# Designing a nanobody against an odorant-binding protein 19d-like target

The binder covers a mostly helical surface, with some adjoining loops, on a general odorant-binding protein 19d-like from Staphylinoidea. It is a 121-residue nanobody (VHH), numbered sequentially along the chain rather than by an antibody scheme. All structures and outcomes here are computed predictions, and no binding has been measured.

Target sequence: MHYFTFVYVLVIATLASVQAEDNKVSKEKLREAAMIIVNDCKEKEGASDEDIAALKEHKLPKSEKGLCMIQCLYNTIKIMKDGKFNKAGAIEVSSQALKGDEAKLTKMKEVMNECEKEIGETTGCQVAKLITECIAKHGKEFGITIPHMKSM

Starting nanobody: DVQLQESGGGSVQAGGSLTLSCTASGLGNSIYLTGWYRQAPGKERELIATILSSGSPYYKDSVQGRFIITRDNTGDNTKSTVTLQMNRLKPEDTAVYYCNTISLTRATETWGQGTRVTVSS

Here is the predicted structure of the unmutated complex.
């Protein structure tokens, strides 16, 4: 199962741990660090406990404030900038996470190009939904599997 | 690789203040947390404060309102300095304080060497 809403921030971290060096952080500590970011965005955007519950179920929040929380997360990981999809940032973060896997990185760049075309210059919190849906549509092309994230 | 340089610490009477500093290099454009753990004798190491690369802080309840963590984002991207201002110190704050950086992008962790803080009554 491939889930891109809540998991995308953690997927970046999980992919990096596959490439990890001797100073690899534990999965538990990495989840705790990711939750600091999620809770920060929840507070900043006024998202609800229902919006957090949706993320834990690998679903998009339905509320406007919940989508603004996702935009805050995407700004933090540089997938969004100034309310818009940030292709250059998404590619840069993916390049760091997928270092040493050129085939997956090439495919990720193709997906980001397609998502830039589909999303264009659209702005606002709803762009977080558009990005999530676009990347999820192509997500299985990356072979992303996150079995340990389901136990969060 | 990430390098940490710690400074500050020392001895102070209860009610006093101290400042700890931690300069991290090698983080580049990664998404990271930099902060402080502390370890009192015979105790487990515990997170007390950390700050996201974007500047958002997090505090353990026991230090909330007394400790202030800030990030200096001036200069180039090769170095980042985080400061922990510790106010109204109590004997219970006596510990070795370790700077810690977690790169979420790389899933890596780096520890400082530790800085002793002693608070006397």
């Amino acid at each position: 199962m491939h889930y891109f809403t809540f998991v995308y921030v953690l997927v970046i971290a999980t992919l990096a741990s596959v490439q990890a060096e001797d100073n690899k952080v534990s999965k538990e500590k990495l989840r705790e660090a990711a939750m600091i970011i999620v809770n920060d965005c929840k507070e900043k955007e006024g998202a609800s406990d229902e919006d957090i519950a949706a993320l834990k179920e690998h679903k998009l929040p339905k509320s406007e404030k919940g989508l603004c929380m996702i935009q805050c997360l995407y700004n933090t990981i540089k997938i969004m900038k100034d309310g818009k999809f940030n292709k250059a940032g998404a590619i840069e973060v993916s390049s760091q996470a997928l270092k040493g896997d050129e085939a997956k990185l090439t495919k990720m760049k193709e997906v980001m190009n397609e998502c830039e075309k589909e999303i264009g210059e659209t702005t606002g919190c709803q762009v977080a939904k558009l990005i999530t849906e676009c990347i999820a549509k192509h997500g299985k092309e990356f072979g992303i599997t996150i079995p340990h994230m389901k136990s969060m | 690789d990430v390098q940490l340089q710690e400074s500050g610490g020392g001895s102070v009477q209860a009610g006093g203040s101290l400042t700890l500093s931690c300069t991290a290099s090698g983080l580049g454009n990664s998404i990271y947390l930099t902060g402080w753990y502390r370890q009192a004798p015979g105790k487990e190491r515990e997170l007390i404060a950390t700050i996201l690369s974007s500047g958002s802080p997090y505090y353990k309840d026991s230090v909330q309102g007394r400790f202030i963590i800030t990030r200096d984002n001036t200069g180039d991207n090769t170095k980042s300095t985080v400061t922990l201002q510790m106010n109204r110190l109590k004997p219970e704050d006596t510990a070795v304080y370790y700077c810690n950086t977690i790169s979420l992008t790389r899933a890596t962790e780096t520890w400082g060497q530790g800085t002793r803080v002693t608070v006397s009554s």

Each step mutates the nanobody and compares the result with the reference, the best design up to that point.

## 1. Ile31Val and Thr105Ile

With Ile31Val in CDR1 and Thr105Ile in CDR3, predicted binding is improved. Thr105 touched only the target's Gln96, whereas isoleucine also reaches Val93 and Ala97, plausibly a better match for these nonpolar side chains. Val31 keeps the contact with target Ile77 and adds Thr76. The binder's Ser30 gains a hydrogen bond to target Gln96, while its Asn29 loses one to Lys78. The two mutations share the credit and are carried forward.

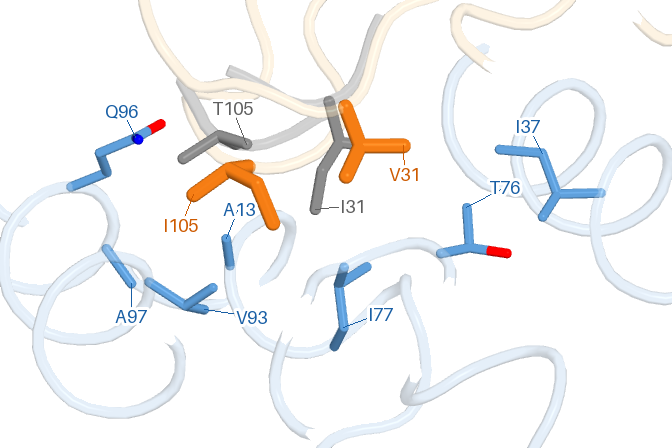
Thr105Ile and Ile31Val near target Thr76, Ile77, Val93, Gln96 and Ala97, with old side chains gray, new ones orange and target residues blue. The close-ups each come from a single predicted structure, whose polar contacts are dashed; the description keeps to bonds found in a majority of the models.

## 2. Ile105Met and Glu109Arg

Ile105Met and Glu109Arg, both in CDR3, give a large predicted loss. The variant cannot be placed reliably on the target, so any explanation rests on the old contacts. Glu109 formed a salt bridge with target Lys29, which arginine would be expected to repel. Flexible methionine may also fit target Val93 and Ala97 less well than isoleucine. Neither is kept.

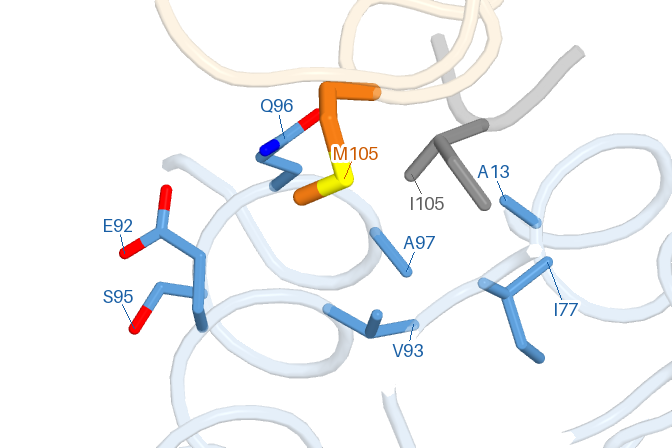
Ile105Met, laid onto the reference pose, near target Ile77, Val93, Gln96 and Ala97.

## 3. Ser54Asn, Ser56Tyr and Leu104Val

Ser54Asn and Ser56Tyr in CDR2 come with Leu104Val in CDR3, and the modelled interface improves. Ser56 hydrogen-bonded to target Asp40 and Lys44. Tyrosine instead lies against Ile36, Asp40 and Glu43 and hydrogen-bonds to Glu43. Asn54 supplies a bond to Asp40, where Ser54 had no steady contact. Val104 stays on target Ile37 but gives up Ala33. The broader CDR2 contact is a likely cause, though no mutation is isolated. All three enter the reference.

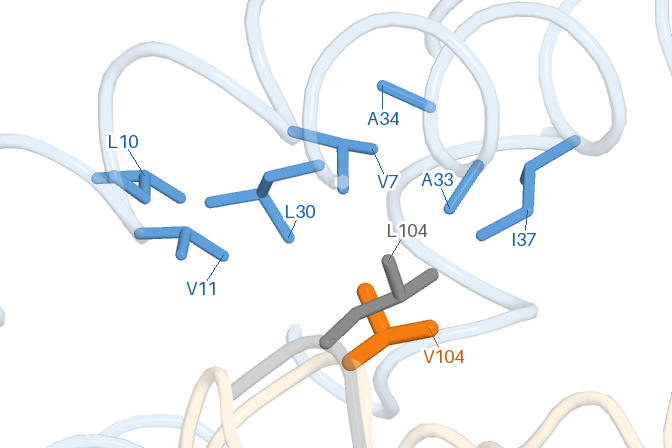
Leu104Val near target Leu30, Ala33, Ala34 and Ile37.

## 4. Asn29Phe, Ile102Leu and Arg106Ala

Asn29Phe in CDR1, with Ile102Leu and Arg106Ala in CDR3, leaves predicted binding essentially unchanged. Phe29 only grazes target Gln96, much as Asn29 grazed Lys78. Leu102 keeps target Val25 but loses Lys29. Ala106 removes a positive charge near target Lys99, yet CDR3 also loses its backbone hydrogen bonds to Asn23 and Val25, so the effects may cancel. The reference stays.

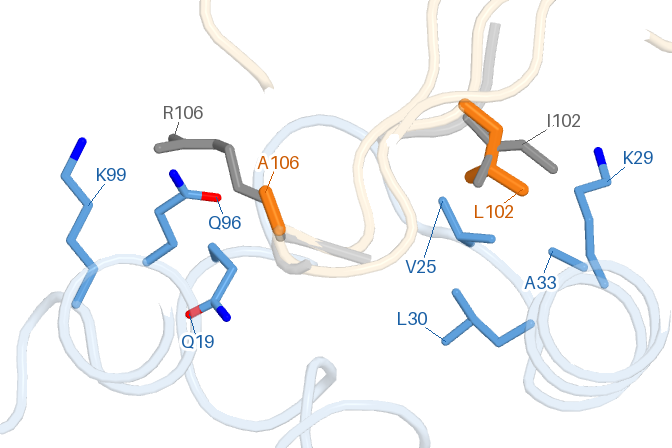
Arg106Ala and Ile102Leu with target Gln19, Val25, Lys29 and Lys99.

## 5. Asn29Phe and Arg106Ala

Asn29Phe and Arg106Ala, now without the mutation at 102, have a neutral predicted effect. Phe29 rests against target Lys78 and Glu92 and makes a backbone hydrogen bond to Gln96, while Ala106 makes one to Lys24. These additions do not explain the flat result, which suggests that the charge clash with target Lys99 costs little. The pair is dropped.

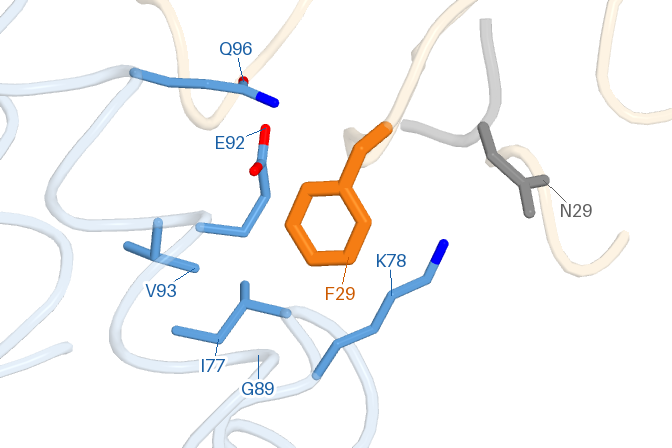
Asn29Phe near target Lys78, Glu92 and Gln96.

## 6. Asn29Phe, Asn54Thr and Arg106Ala

Combining Asn29Phe and Arg106Ala with Asn54Thr in CDR2 brings neither a predicted gain nor a loss. Threonine preserves the hydrogen bond to target Asp40, so either small, neutral polar side chain seems to serve. Phe29 spreads over target Lys78, Gly89, Glu92 and Val93, and Ala106 again bonds to Lys24. None is retained.

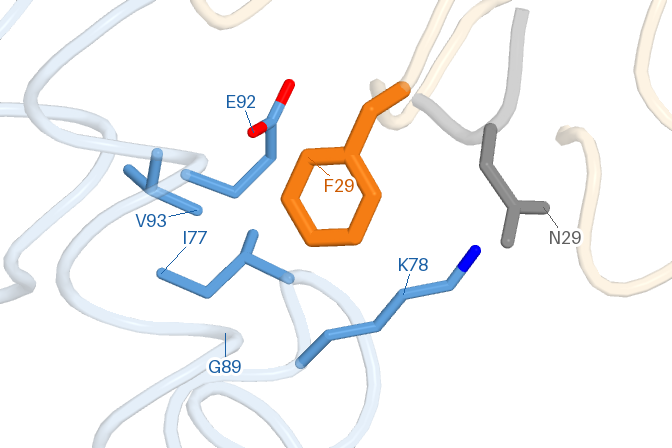
Asn29Phe beside target Lys78, Gly89, Glu92 and Val93, with the old binder laid onto the new pose.

## 7. Ile102Glu, Val104Met and Ile105Trp

When CDR3 takes Ile102Glu, Val104Met and Ile105Trp, the modelled interaction gets much weaker. No dependable pose emerges. In the reference, these positions meet largely nonpolar surface: 102 at target Val25 and Lys29, 104 at Ile37, and 105 at Ile77, Val93, Gln96 and Ala97. Burying a charge and fitting two larger side chains could each be costly. All are discarded.

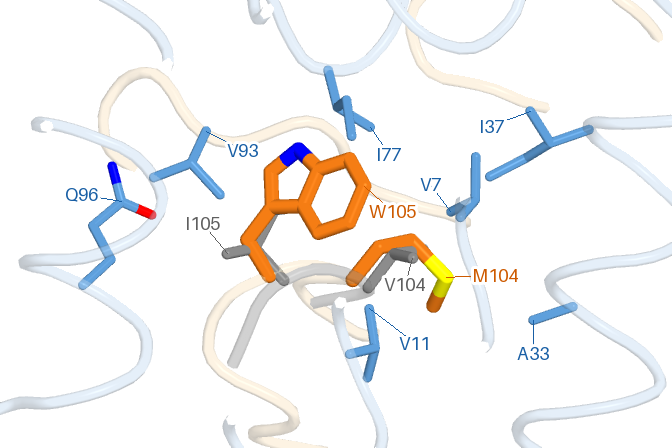
Ile105Trp and Val104Met, laid onto the reference pose, near target Ile37, Ile77, Val93 and Gln96.

## 8. Tyr56Arg, Ile105Thr and Thr108Pro

For Tyr56Arg in CDR2 with Ile105Thr and Thr108Pro in CDR3, the predicted effect is strongly negative, and the binding position becomes uncertain. The variant gives up the ring on target Ile36 and the isoleucine on Val93 and Ala97. Proline, replacing a threonine that touched target Asn23, may also distort the loop. Thr105 was workable in the starting design, so it is unlikely to be the sole cause. The reference stands.

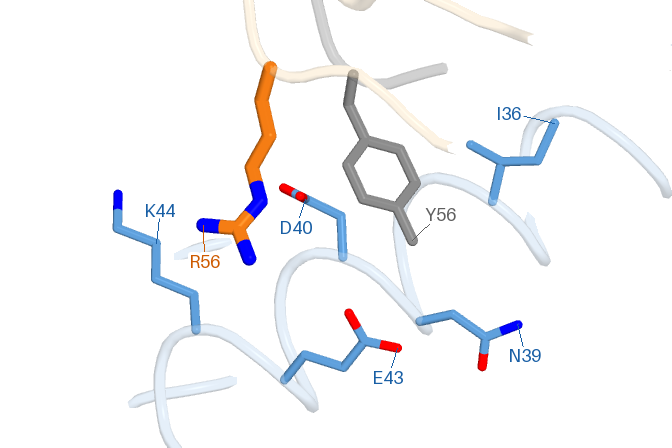
Tyr56Arg near target Ile36, Asp40, Glu43 and Lys44.

## 9. Ser30Gly and Ile102Leu

After Ser30Gly in CDR1 and Ile102Leu in CDR3, predicted binding is about the same. Ser30 only brushes target Gln96 in the reference, and glycine makes no steady contact. Leu102 again holds target Val25 without Lys29. Both lost contacts appear dispensable, but neither mutation is adopted.

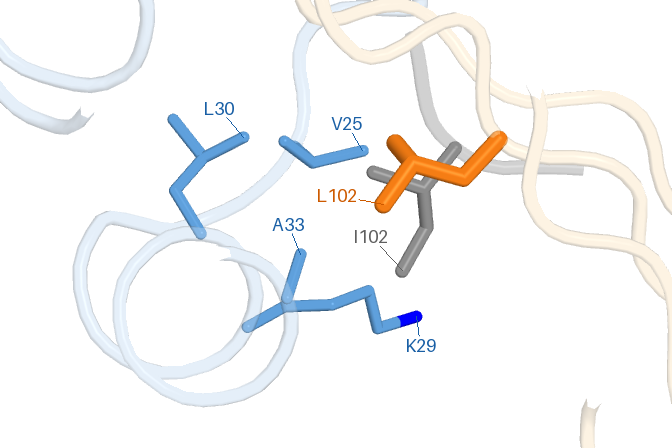
Ile102Leu near target Val25, Lys29, Leu30 and Ala33.

## 10. Asn29Gln, Tyr56His and Thr108Trp

Asn29Gln, Tyr56His and Thr108Trp, one in each CDR, reduce predicted binding. Gln29 hydrogen-bonds to target Lys78 and Gln96, and Trp108 adds Glu21 to the existing Asn23 contact. His56, however, engages only target Asp40, leaving Ile36 and Glu43. The smaller ring's shorter reach may outweigh the additions elsewhere. The set is rejected.

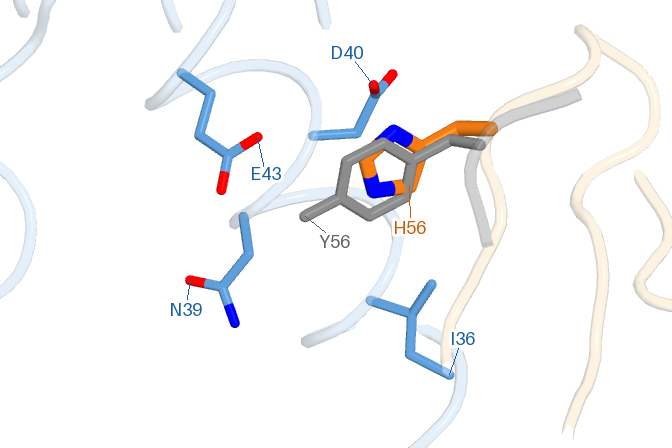
Tyr56His near target Ile36, Asn39, Asp40 and Glu43.

## 11. Val31Thr and Tyr56Lys

With Val31Thr in CDR1 and Tyr56Lys in CDR2, the modelled interface deteriorates. Thr31 hydrogen-bonds to the backbone of target Thr76 but leaves Ile77. Lys56 forms a salt bridge with target Glu43 but lacks the ring's packing. The binder's Leu33 also loses target Ile36, and its Asn54 loses the bond to Asp40. The new polar contacts apparently do not repay these losses, and neither mutation is kept.

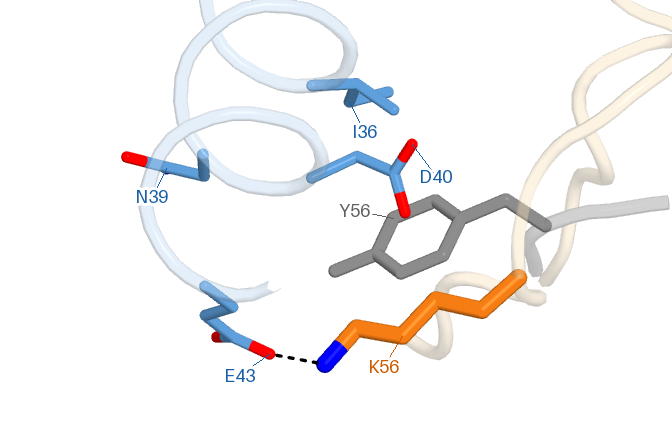
Tyr56Lys near target Ile36, Asp40 and Glu43.

## 12. Asn29Phe and Thr34Ile

Asn29Phe and Thr34Ile, both in CDR1, make no appreciable difference to predicted binding. Position 34 has no steady target contact with either side chain. Phe29 covers target Lys78, Glu92, Val93 and Gln96, while the binder's Ile105 slips off Ile77. Extra packing at this edge again seems to add little, and the reference remains.

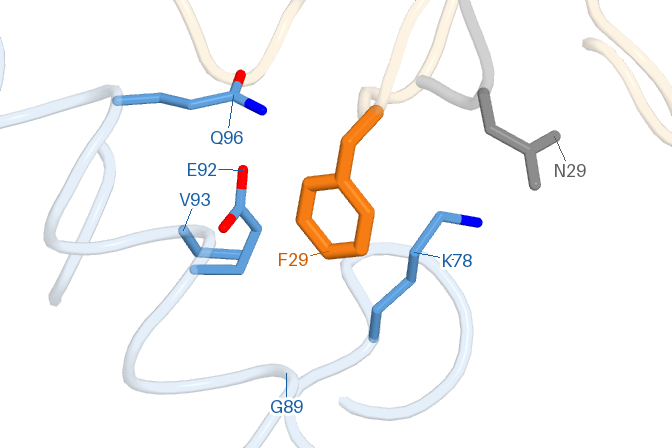
Asn29Phe near target Lys78, Glu92, Val93 and Gln96.

## 13. Tyr56Lys, Ile102Tyr and Thr108Asn

Tyr56Lys in CDR2, with Ile102Tyr and Thr108Asn in CDR3, produces a steep predicted loss. Lys56 again pairs with target Glu43 and misses Ile36. Tyr102 extends to target Leu30 and Ala33, while Asn108 leaves Asn23 and scarcely reaches Val25. The binder shifts, breaking both CDR3 backbone hydrogen bonds. Those also broke in step 4 without harm, so their loss alone is an unlikely explanation. Nothing is carried forward.

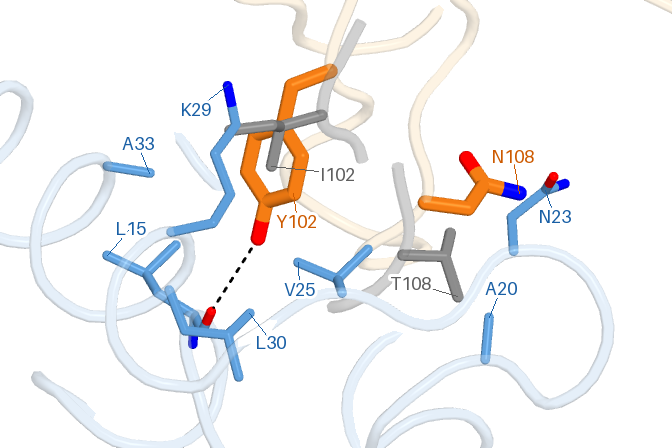
Ile102Tyr and Thr108Asn with target Asn23, Val25, Lys29, Leu30 and Ala33.

## 14. Asn29Asp, Leu52Trp and Tyr58Asn

Asn29Asp in CDR1, plus Leu52Trp and Tyr58Asn in CDR2, sharply reduces predicted binding. The model finds no trustworthy arrangement. Leu52 rested on target Ile37, where tryptophan may be too bulky, and Tyr58 covered Ile36, which a short amide would suit poorly. Asp29 might also be repelled by target Glu92. All three are dropped.

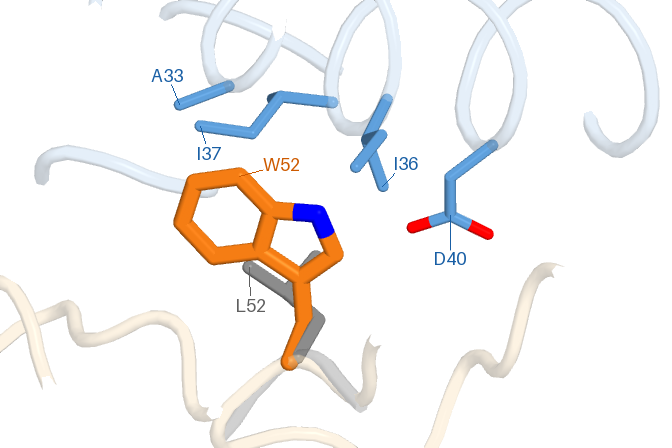
Leu52Trp, laid onto the reference pose, near target Ala33, Ile36, Ile37 and Asp40.

## 15. Leu33Ile, Val104Tyr and Ala107Val

Under Leu33Ile in CDR1 and Val104Tyr and Ala107Val in CDR3, the modelled interaction becomes far weaker, with no reliable docking position. Leu33 sat on target Ala33 and Ile36, Val104 on Ile37, and Ala107 against Leu30 while hydrogen-bonding to the Val25 backbone. Altered branching and added bulk may crowd these sites, though the cause cannot be narrowed further. The reference holds.

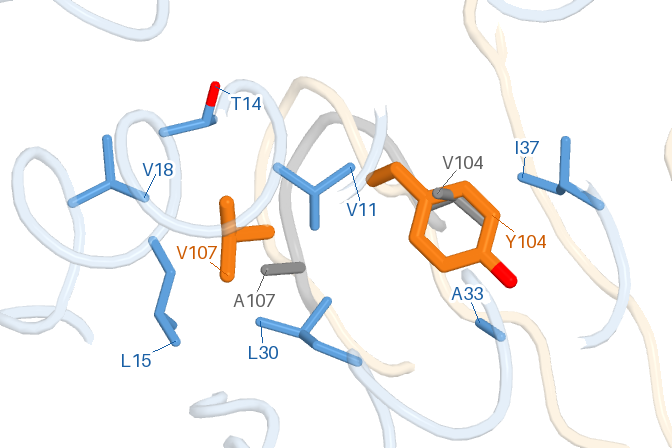
Ala107Val and Val104Tyr near target Leu30, Ala33 and Ile37.

## 16. Asn54Asp and Tyr58Arg

The CDR2 pair Asn54Asp and Tyr58Arg has a negative predicted effect. Asp54 gains a salt bridge with target Lys44 but trades the hydrogen bond to Asp40 for a like-charge approach. Arg58 hardly reaches target Ile36, and the binder's Tyr56 loses its packing on Ile36 and Glu43. Repulsion and the loss of aromatic cover probably both matter. Neither mutation is taken up.

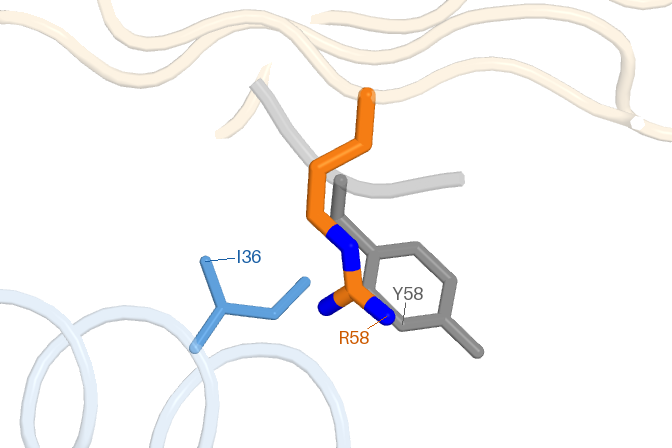
Tyr58Arg beside target Ile36.

## 17. Ile102Phe and Thr108Ile

Ile102Phe and Thr108Ile in CDR3 leave predicted binding roughly unchanged. Phe102 adds target Ala33 to Val25 and Lys29, while Ile108 loses Asn23. The pose shifts: the binder's framework Tyr37 hydrogen-bonds to target Lys29 and Glu32, but its Val31 leaves Ile77 and its Ala107 loses the bond to Val25. Gains and losses seem to balance, and the pair is not kept.

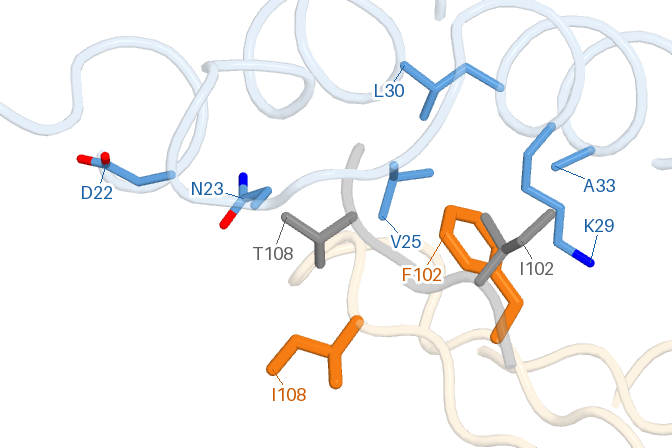
Ile102Phe and Thr108Ile with target Asn23, Val25, Lys29 and Ala33.

## The resulting design

The best design is the reference from step 3, carrying Ile31Val, Ser54Asn, Ser56Tyr, Leu104Val and Thr105Ile. Its predicted binding is improved over the start, and its modelled interface is moderately confident.

Final nanobody: DVQLQESGGGSVQAGGSLTLSCTASGLGNSVYLTGWYRQAPGKERELIATILSNGYPYYKDSVQGRFIITRDNTGDNTKSTVTLQMNRLKPEDTAVYYCNTISVIRATETWGQGTRVTVSS

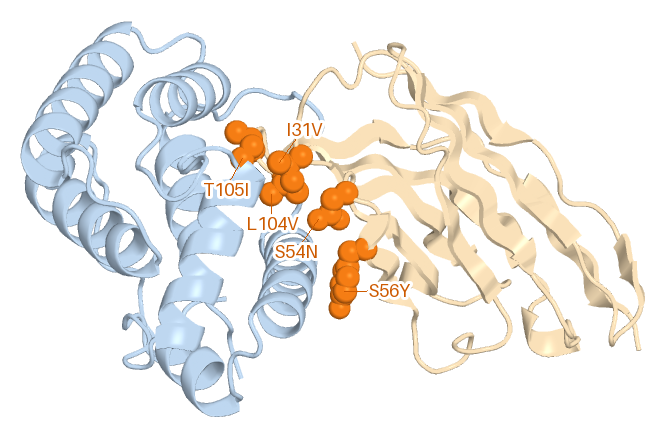
The whole final complex, with the target pale blue, the binder pale orange and side chains that differ from the start as orange spheres.

## What this target wants from a binder

Every step changes several residues, so these preferences are inferences. The predictions favor compact aliphatic side chains on the nonpolar helical surface: binder Ile105 on target Ile77, Val93 and Ala97, Val31 on Thr76 and Ile77, Leu33 on Ala33 and Ile36, and Leu52 and Val104 on Ile37.

In CDR2, they favor tyrosines at 56 and 58 over target Ile36, with Tyr56 also bonding to Glu43, and a neutral hydrogen-bonding residue, asparagine or threonine, at 54 for target Asp40. In CDR3, they favor small Ala107 and acidic Glu109, whose backbones pair with target Val25 and Asn23, with the glutamate also bridging to Lys29. Binder position 102 accepts isoleucine, leucine or phenylalanine, while the changes tried at 30, 34 and 106, and phenylalanine at 29, offer no predicted gain.

The predictions argue against trading either CDR2 tyrosine for a positive or smaller polar residue, adding substantial bulk at binder positions 52, 104 or 105, and placing a like charge beside target Asp40 or Lys29.